Mutating a nanobody against a phosphodiesterase GAF domain

The target was the GAF domain of mouse cGMP-dependent 3',5'-cyclic phosphodiesterase: DVSVLLQEIITEARNLSNAEICSVFLLDQNELVAKVFDGGVVDDESYEIRIPADQGIAGHVATTGQILNIPDAYAHPLFYRGVDDSTGFRTRNILCFPIKNENQEVIGVAELVNKINGPWFSKFDEDLATAFSIYCGISI

The starting nanobody, numbered sequentially rather than by an antibody scheme, was: QVQLVESGGGLVQPGGSLRLSCVASGFTISSDNILFVGWFRQAPGKEREGLSLIYTTNGGSTSYSDSVKGRFTISRDNAKNTVYLQMNSLKPEDTAVYYCVAIRVQGGSLRRYWGQGTQVTVSS

Predicted starting complex, target first:
Amino acid sequence: DVSVLLQEIITEARNLSNAEICSVFLLDQNELVAKVFDGGVVDDESYEIRIPADQGIAGHVATTGQILNIPDAYAHPLFYRGVDDSTGFRTRNILCFPIKNENQEVIGVAELVNKINGPWFSKFDEDLATAFSIYCGISI
Amino acid sequence: QVQLVESGGGLVQPGGSLRLSCVASGFTISSDNILFVGWFRQAPGKEREGLSLIYTTNGGSTSYSDSVKGRFTISRDNAKNTVYLQMNSLKPEDTAVYYCVAIRVQGGSLRRYWGQGTQVTVSS
């Protein structure tokens, strides 16, 4: 199941990169469907979280197929502050990466938020994310 | 049963060298279903830190964190099913437990395997 694999990927990537929270989305035509959102597994099938696949940081990554490493979220033009404002959470930095099938097509997008014990996500963290990006479509 | 076993740790003086080994059993480190094998370390009271990776694609490309690049070298010996970490120019801040890791896809599931760790202590 692609959704389960996406959840496993973001969990392992979060653990290995030492991120505070994470989100992962399944690409469904022109929308990104959250399977993990701000560290919480989407646990109610009646309430899907969907965002346009061409908007925001996640949409940019879905469209370009390229990793985006943002050392200062509030300085980035695609960062939406409204979630932080409403929840009191302070986003500092973001590492966002595509998840691709065997044909190099984007099937999902993963976000890691707030590097623990570092100023931001390193090149090594990007390399870890790349390893997860390359093989995620094996079971599709 | 999948297992990773590290060895080669110990006490060493600053500027010295050690070579760590990680012997894998229950899977083949060169297999196409291994995303990467690598080394992490954890000092007391600190978060676990990634050091180096070998990918399984395109000739086994390698990656290094900035904290060890130029001093540490990852390698593998597929015949012995073993991954190595050559550590040169060791500093007191390299003192930690060093862990071998493998990330594997099997049956549509992603599995993370850690070794038990080997202690490296750098002090005069």
């Amino acid at each position: 199941d692609v959704s389960v694999l996406l959840q496993e990927i973001i969990t392992e990537a979060r653990n290995l990169s030492n991120a505070e929270i994470c989100s992962v989305f399944l690409l469904d035509q022109n929308e990104l469907v959250a399977k993990v959102f701000d560290g919480g597994v989407v646990d109610d099938e009646s309430y899907e979280i969907r965002i346009p696949a061409d908007q925001g940081i996640a949409g940019h990554v879905a469209t370009t197929g390229q990793i985006l490493n943002i050392p200062d979220a509030y300085a980035h033009p695609l960062f939406y502050r409204g979630v932080d404002d409403s929840t009191g959470f302070r986003t500092r930095n973001i590492l966002c990466f595509p998840i691709k099938n065997e044909n190099q097509e984007v099937i999902g997008v993963a976000e890691l938020v707030n590097k623990i014990n570092g100023p931001w996500f390193s090149k090594f963290d990007e390399d870890l994310a790349t390893a997860f990006s390359i093989y995620c479509g094996i079971s599709i | 049963q999948v297992q990773l076993v590290e060895s080669g740790g110990g006490l060493v003086q600053p500027g010295g060298s050690l070579r760590l080994s990680c012997v894998a059993s229950g899977f083949t480190i060169s297999s196409d279903n291994i995303l990467f094998v690598g080394w992490f370390r954890q000092a007391p009271g600190k978060e676990r830190e990634g050091l180096s990776l070998i990918y399984t694609t395109n000739g086994g490309s390698t990656s290094y964190s900035d904290s060890v690049k130029g001093r540490f070298t990852i390698s593998r010996d597929n015949a012995k099913n073993t991954v190595y970490l050559q550590m040169n120019s060791l500093k007191p801040e390299d003192t930690a437990v060093y862990y071998c890791v493998a990330i594997r896809v099997q049956g549509g599931s992603l599995r993370r395997y850690w070794g038990q760790g080997t202690q490296v202590t750098v002090s005069s």

All structures and binding effects described here came from computation, not experiment.

The first mutant, Y55L/T57A/R111S, was neither a gain nor a loss in predicted binding. In the binder's CDR2 loop, Tyr55 had hydrogen-bonded to the backbone of target Asp127 and rested on Ala131, whereas leucine only lay against Asp127. Ala57 gave up threonine's contact with target Tyr135, and position 111 in CDR3 made no lasting contact either way. The starting design was kept.

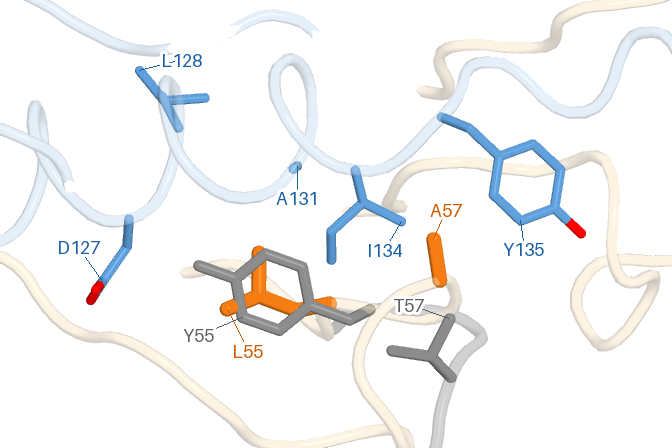
Y55L and T57A near target Asp127, Ala131 and Tyr135, with old side chains gray, new ones orange and target residues blue. Only one of the repeated predictions is pictured each time, with dashes for its possible hydrogen bonds; the text goes by what most predictions agree on, which may be fewer bonds.

With L35I and Y55F applied, binding was predicted to strengthen. In CDR1, Ile35 kept leucine's contacts with target Phe132 and Tyr135 and added Ala131. Phe55 lost the hydrogen bond but lay across target Asp127, Leu128 and Ala131. A ring without a hydroxyl may suit this largely nonpolar patch, although neither mutation was tested alone. Both were carried forward.

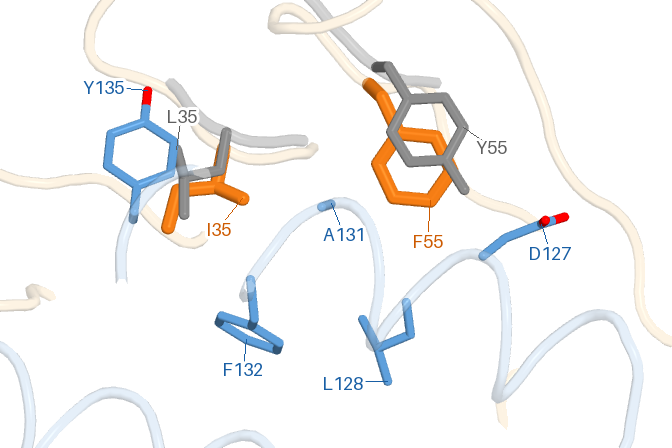
L35I and Y55F with target Asp127, Leu128, Ala131, Phe132 and Tyr135.

The T28S/R111S mutant was expected to bind on par with the best design so far. Neither position, in CDR1 and CDR3 respectively, held on to the target before or after, which probably explains the indifference. The mutations were not kept.

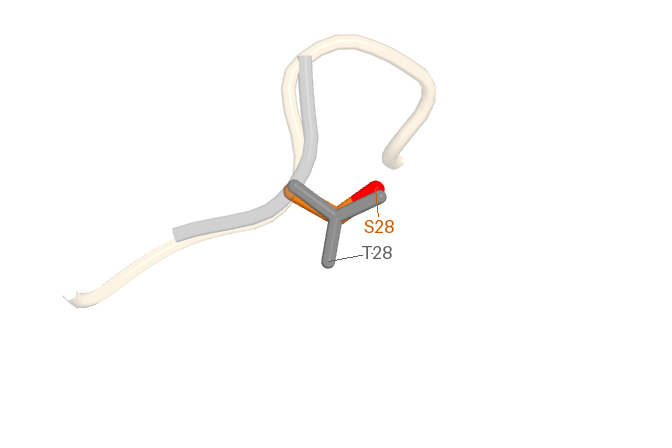
T28S, with no target residue near enough to draw.

The computed outcome of I35L, S109R and R111S was no change in binding. Leu35 met the same target residues as isoleucine. In CDR3, Ser109 had only brushed the target, while arginine reached its Val4 and formed a salt bridge with Glu8. That attractive charge pair brought no net benefit here, and the mutant was set aside.

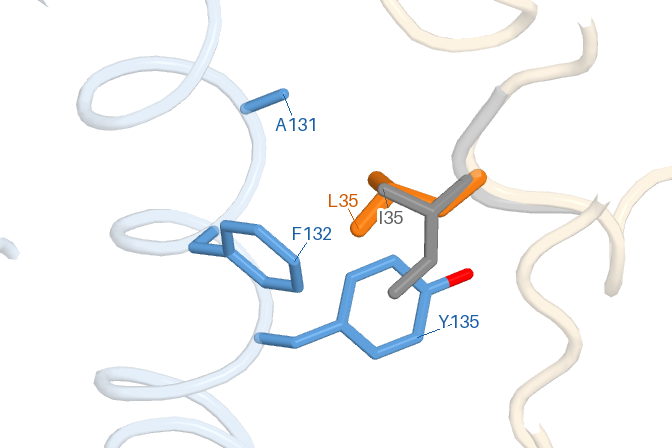
I35L with target Ala131, Phe132 and Tyr135.

Checked in silico, F55L with G108V looked like a wash and was not adopted. Leu55 only grazed target Asp127 and Ala131, and Val108 in CDR3 skimmed Val4, Leu5 and Glu8. Binder Leu53 picked up target Leu128, perhaps offsetting the missing ring.

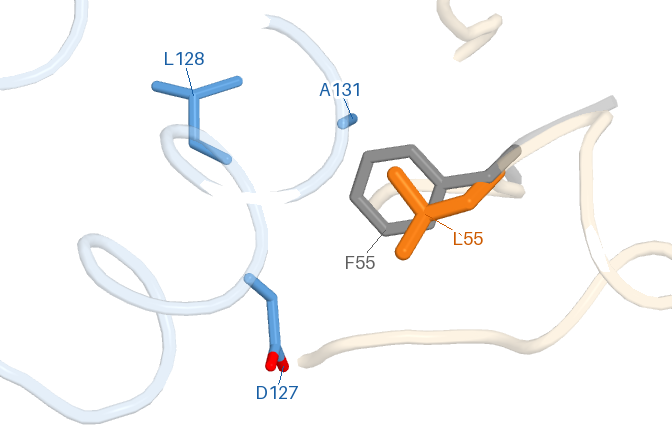
F55L with target Asp127, Leu128 and Ala131.

In the calculations, D32S, I35L and Q106R appeared to compromise binding. Ser32 in CDR1 lacked the backbone hydrogen bond that Asp32 had made to target Tyr135, Leu35 lost target Ala131, and position 106 in CDR3 stayed unengaged. Binder Phe55 also slipped off target Leu128. Several small losses may have added up, and the set was dropped.

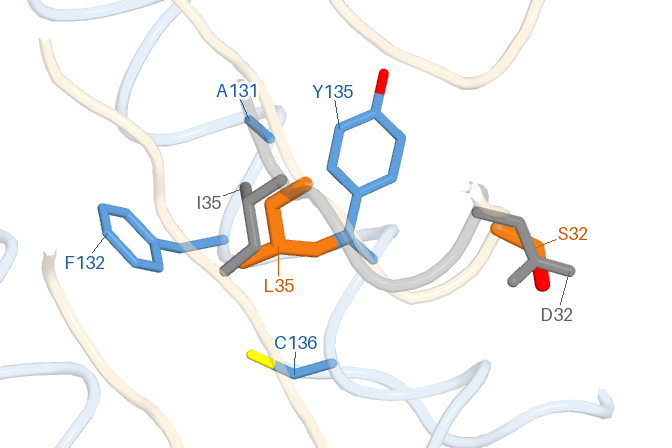
I35L and D32S with target Ala131, Phe132, Tyr135 and Cys136.

In terms of predicted binding, T57A with I103L was level with the best design so far. Ala57 still touched target Tyr135. In CDR3, Leu103 kept target Glu12 and added Phe132, but binder Ile35 and Phe36 both lost that same ring. This looked like a trade of contacts, and the design stayed as it was.

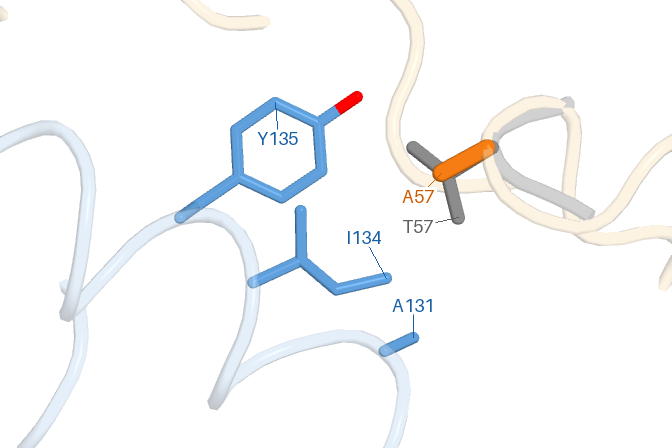
T57A with target Ala131, Ile134 and Tyr135.

When N33L, L53Y and L110A were applied, modelled binding weakened sharply. Leu110 in CDR3 had nestled among target Leu5, Glu8, Ile9 and Glu12, with a backbone hydrogen bond to Glu8; alanine retained only Glu12. Tyr53 in CDR2 added target Leu128 to its Phe124 contact, while position 33 remained marginal. Stripping leucine from the helix surface is a plausible cause, though the bulkier Tyr53 may have contributed. None was kept.

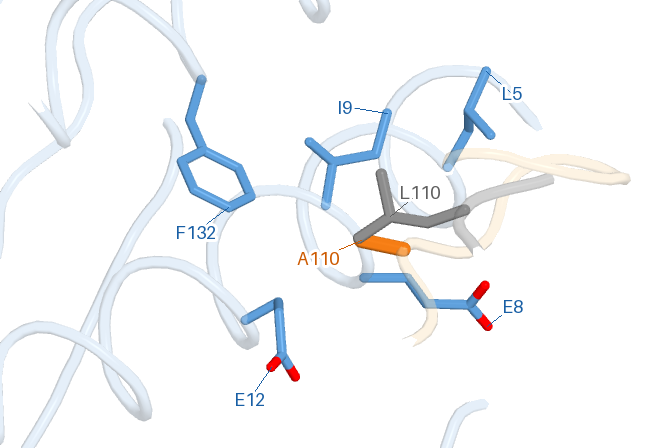
L110A with target Leu5, Glu8, Ile9, Glu12 and Phe132.

The I35F/T57I mutant was expected to bind far more weakly than the best design so far. Phe35 kept the same target partners, and Ile57 added target Ile138 to Tyr135. However, neighboring binder Phe36 lost target Leu128 and Phe132, suggesting that the added bulk displaced existing packing. The pair was discarded.

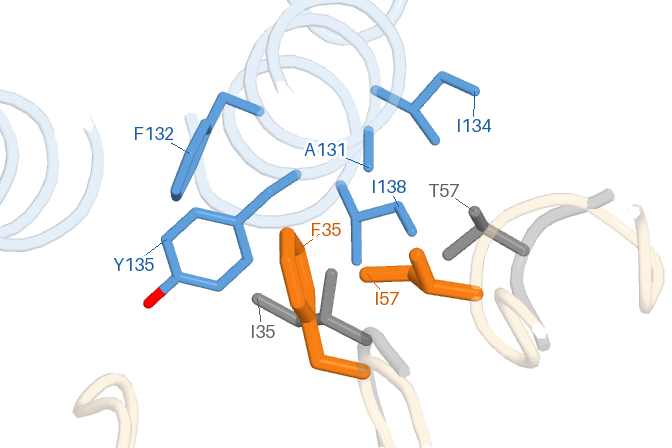
I35F and T57I with target Ala131, Phe132, Tyr135 and Ile138.

The predicted outcome of T56I, V105I and S109R was a slight improvement. Arg109 again lay against target Val4 and paired with negatively charged Glu8. Ile105 in CDR3 kept valine's contacts with target Leu5 and Tyr135. Position 56 stayed off the target, although adjacent Thr57 gained a hydrogen bond to Tyr135 as binder Asp32 lost its own. Since S109R had also appeared in a neutral mutant, the salt bridge could not simply take the credit. All three were carried forward.

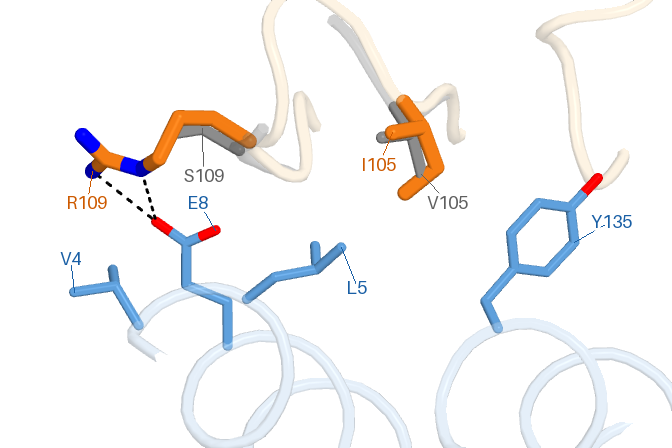
S109R and V105I with target Val4, Leu5, Glu8 and Tyr135.

Modelled together, T57A and Q106R seemed to make no difference and were left out. Alanine removed the hydrogen bond to target Tyr135, and Arg106 found no steady partner. Binder Arg109 also lost its salt bridge to target Glu8, so neither polar link seemed essential.

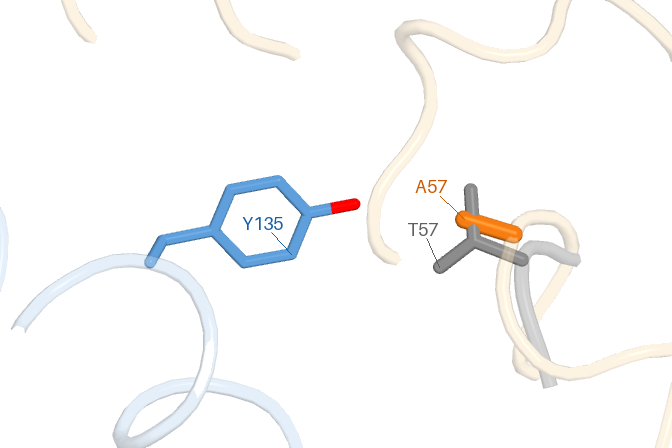
T57A with target Tyr135.

According to the predictions, D32F, L53W and I105Y impaired binding. Phe32 hardly reached target Tyr135, Trp53 added target Leu128, and Tyr105 met the same partners as isoleucine. Meanwhile, binder Ile35 lost target Phe132, and the hydrogen bonds from binder Arg48 to Asn18 and from Thr57 to Tyr135 disappeared. The large rings may have shifted the fit, and they were rejected.

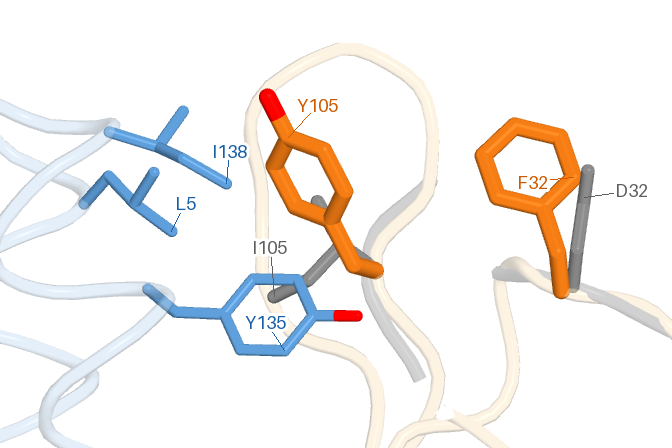
I105Y and D32F with target Leu5, Tyr135 and Ile138.

For computed binding, D32S with N33D was a slight improvement over the best design so far. Asp32 had by now only a glancing contact with target Tyr135, and neither new CDR1 residue engaged the target steadily. The contacts did not explain the gain. Both mutations were carried forward.

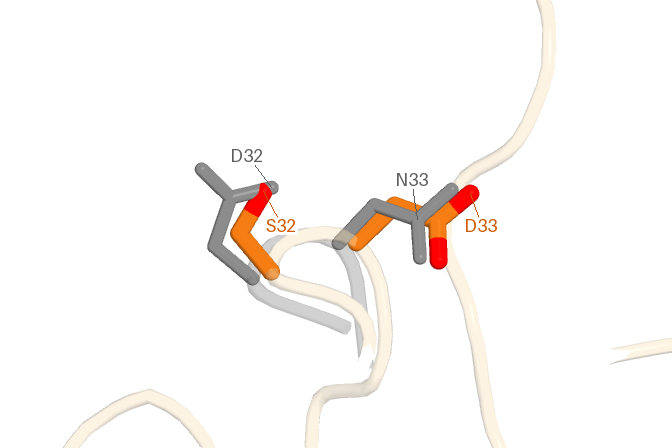
D32S and N33D, with no target residue near enough to draw.

With F36L, F55L and I103L in place, binding was predicted to weaken. Phe36 in CDR1 had spanned target Leu16, Leu128 and Phe132, whereas leucine scarcely reached Leu128. Leu55 kept only target Asp127, and Leu103 exchanged target Glu12 and Leu16 for Phe132. F55L and I103L had each been tolerated in earlier mutants, which points toward the loss of Phe36 or a cumulative effect. The set was dropped.

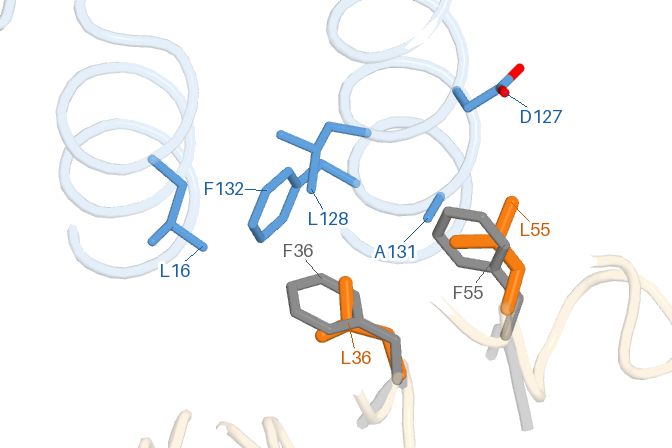
F55L and F36L with target Leu16, Asp127, Leu128, Ala131 and Phe132.

The I35L/I56T/T57G mutant was expected to bind slightly less well than the best design so far. Leu35 added target Ala131, position 56 remained unengaged, and Gly57 lost the hydrogen bond to target Tyr135. Alanine had lost that bond without penalty, so glycine's flexibility or the reversal at position 56 may have mattered more. Nothing was retained.

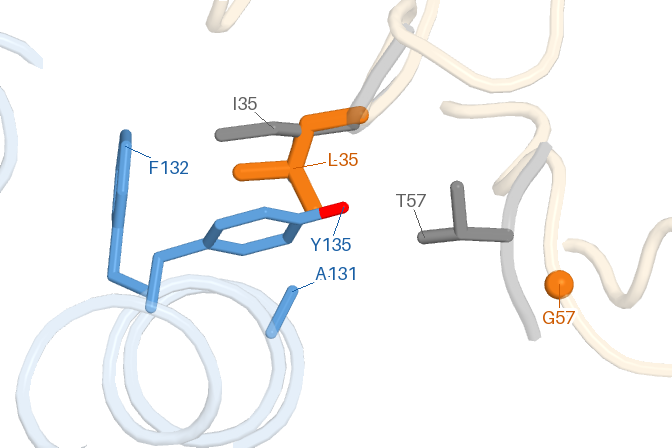
I35L and T57G with target Ala131, Phe132 and Tyr135.

The modelled result of T57A and N58Q was unchanged binding. Ala57 again gave up its hydrogen bond, while the longer Gln58 in CDR2 reached target Ala131 and Ile134, which asparagine had not. The extra contact yielded no net gain, and the pair was not kept.

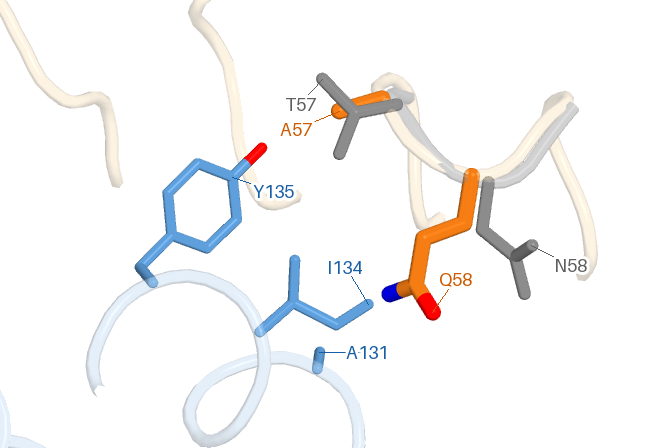
N58Q and T57A with target Ala131, Ile134 and Tyr135.

Tested in silico, I35L, T57A and R111S looked like an even trade. Leu35 gained target Ala131, Ala57 only skimmed target Tyr135, and Ser111, like arginine, had no steady partner. These positions again seemed tolerant of such swaps, and the best design so far stood.

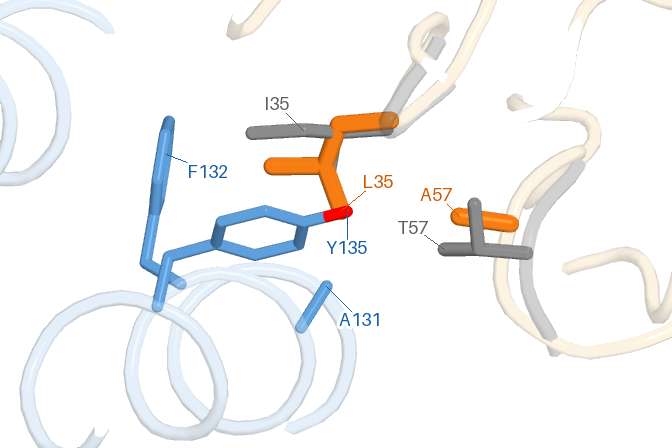
I35L and T57A with target Ala131, Phe132 and Tyr135.

In the calculations, F36Q, L53I and L110K appeared to damage binding severely. Binder Phe36, Leu53 and Leu110 had covered nonpolar target residues including Leu128, Phe124 and Ile9, respectively. The mutant could not be placed reliably on the target, so its new contacts were unknown. Polar glutamine and charged lysine were probably poor replacements at hydrophobic sites, and the set was rejected.

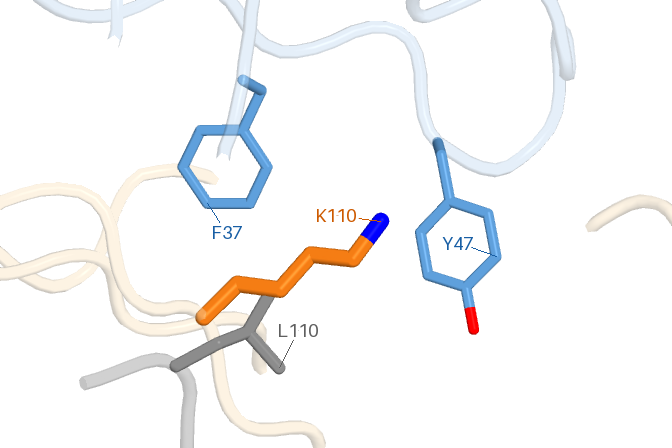
L110K, with the old binder laid onto the new pose and target Phe37 and Tyr47 drawn.

The best design overall carried D32S, N33D, L35I, Y55F, T56I, V105I and S109R. It was predicted to bind far better than the start, with a confidently modelled interface.

Its sequence was: QVQLVESGGGLVQPGGSLRLSCVASGFTISSSDIIFVGWFRQAPGKEREGLSLIFITNGGSTSYSDSVKGRFTISRDNAKNTVYLQMNSLKPEDTAVYYCVAIRIQGGRLRRYWGQGTQVTVSS

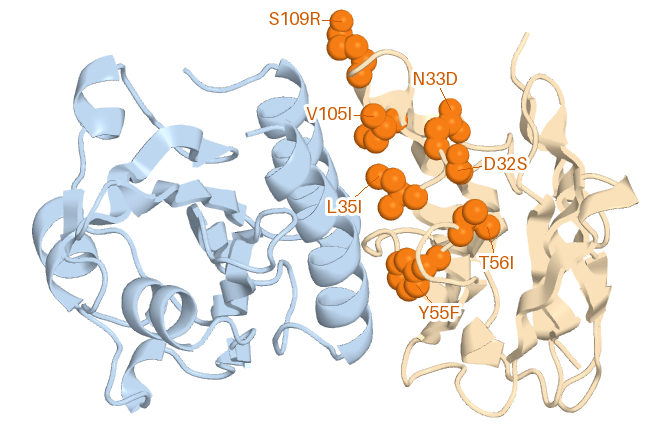
The final complex, with the target pale blue, the binder pale orange and side chains that differ from the start as orange spheres.

The predictions favored a binder that covered the target's helices with well-fitted hydrophobic side chains. Binder Phe36, on target Leu16, Leu128 and Phe132, and binder Leu110, on target Glu8, Ile9 and Glu12, looked like the main anchors: every mutant that changed either fared worse, although always with other mutations present. Beside them, the favored pair was Ile35 against target Phe132 and Tyr135 and Phe55 across target Asp127, Leu128 and Ala131, with leucine sometimes tolerated at either position. Aliphatic residues suited binder position 53, on target Phe124, and position 105, on target Leu5 and Tyr135.

Polar contacts complemented this core. Binder Arg109 and Arg112 paired with target Glu8 and Glu12, while framework Glu47, Arg48 and Ser63 hydrogen-bonded to target Asn117, Asn18 and Asp127, respectively. Of these binder positions only 109 was varied, and its salt bridge seemed dispensable, as did the hydrogen bond from Thr57.

The predictions argued against smaller or polar residues at binder positions 36 and 110, and against combinations that put large rings at 35, 53 or 105. They favored preserving the hydrophobic fit over adding contacts at its expense.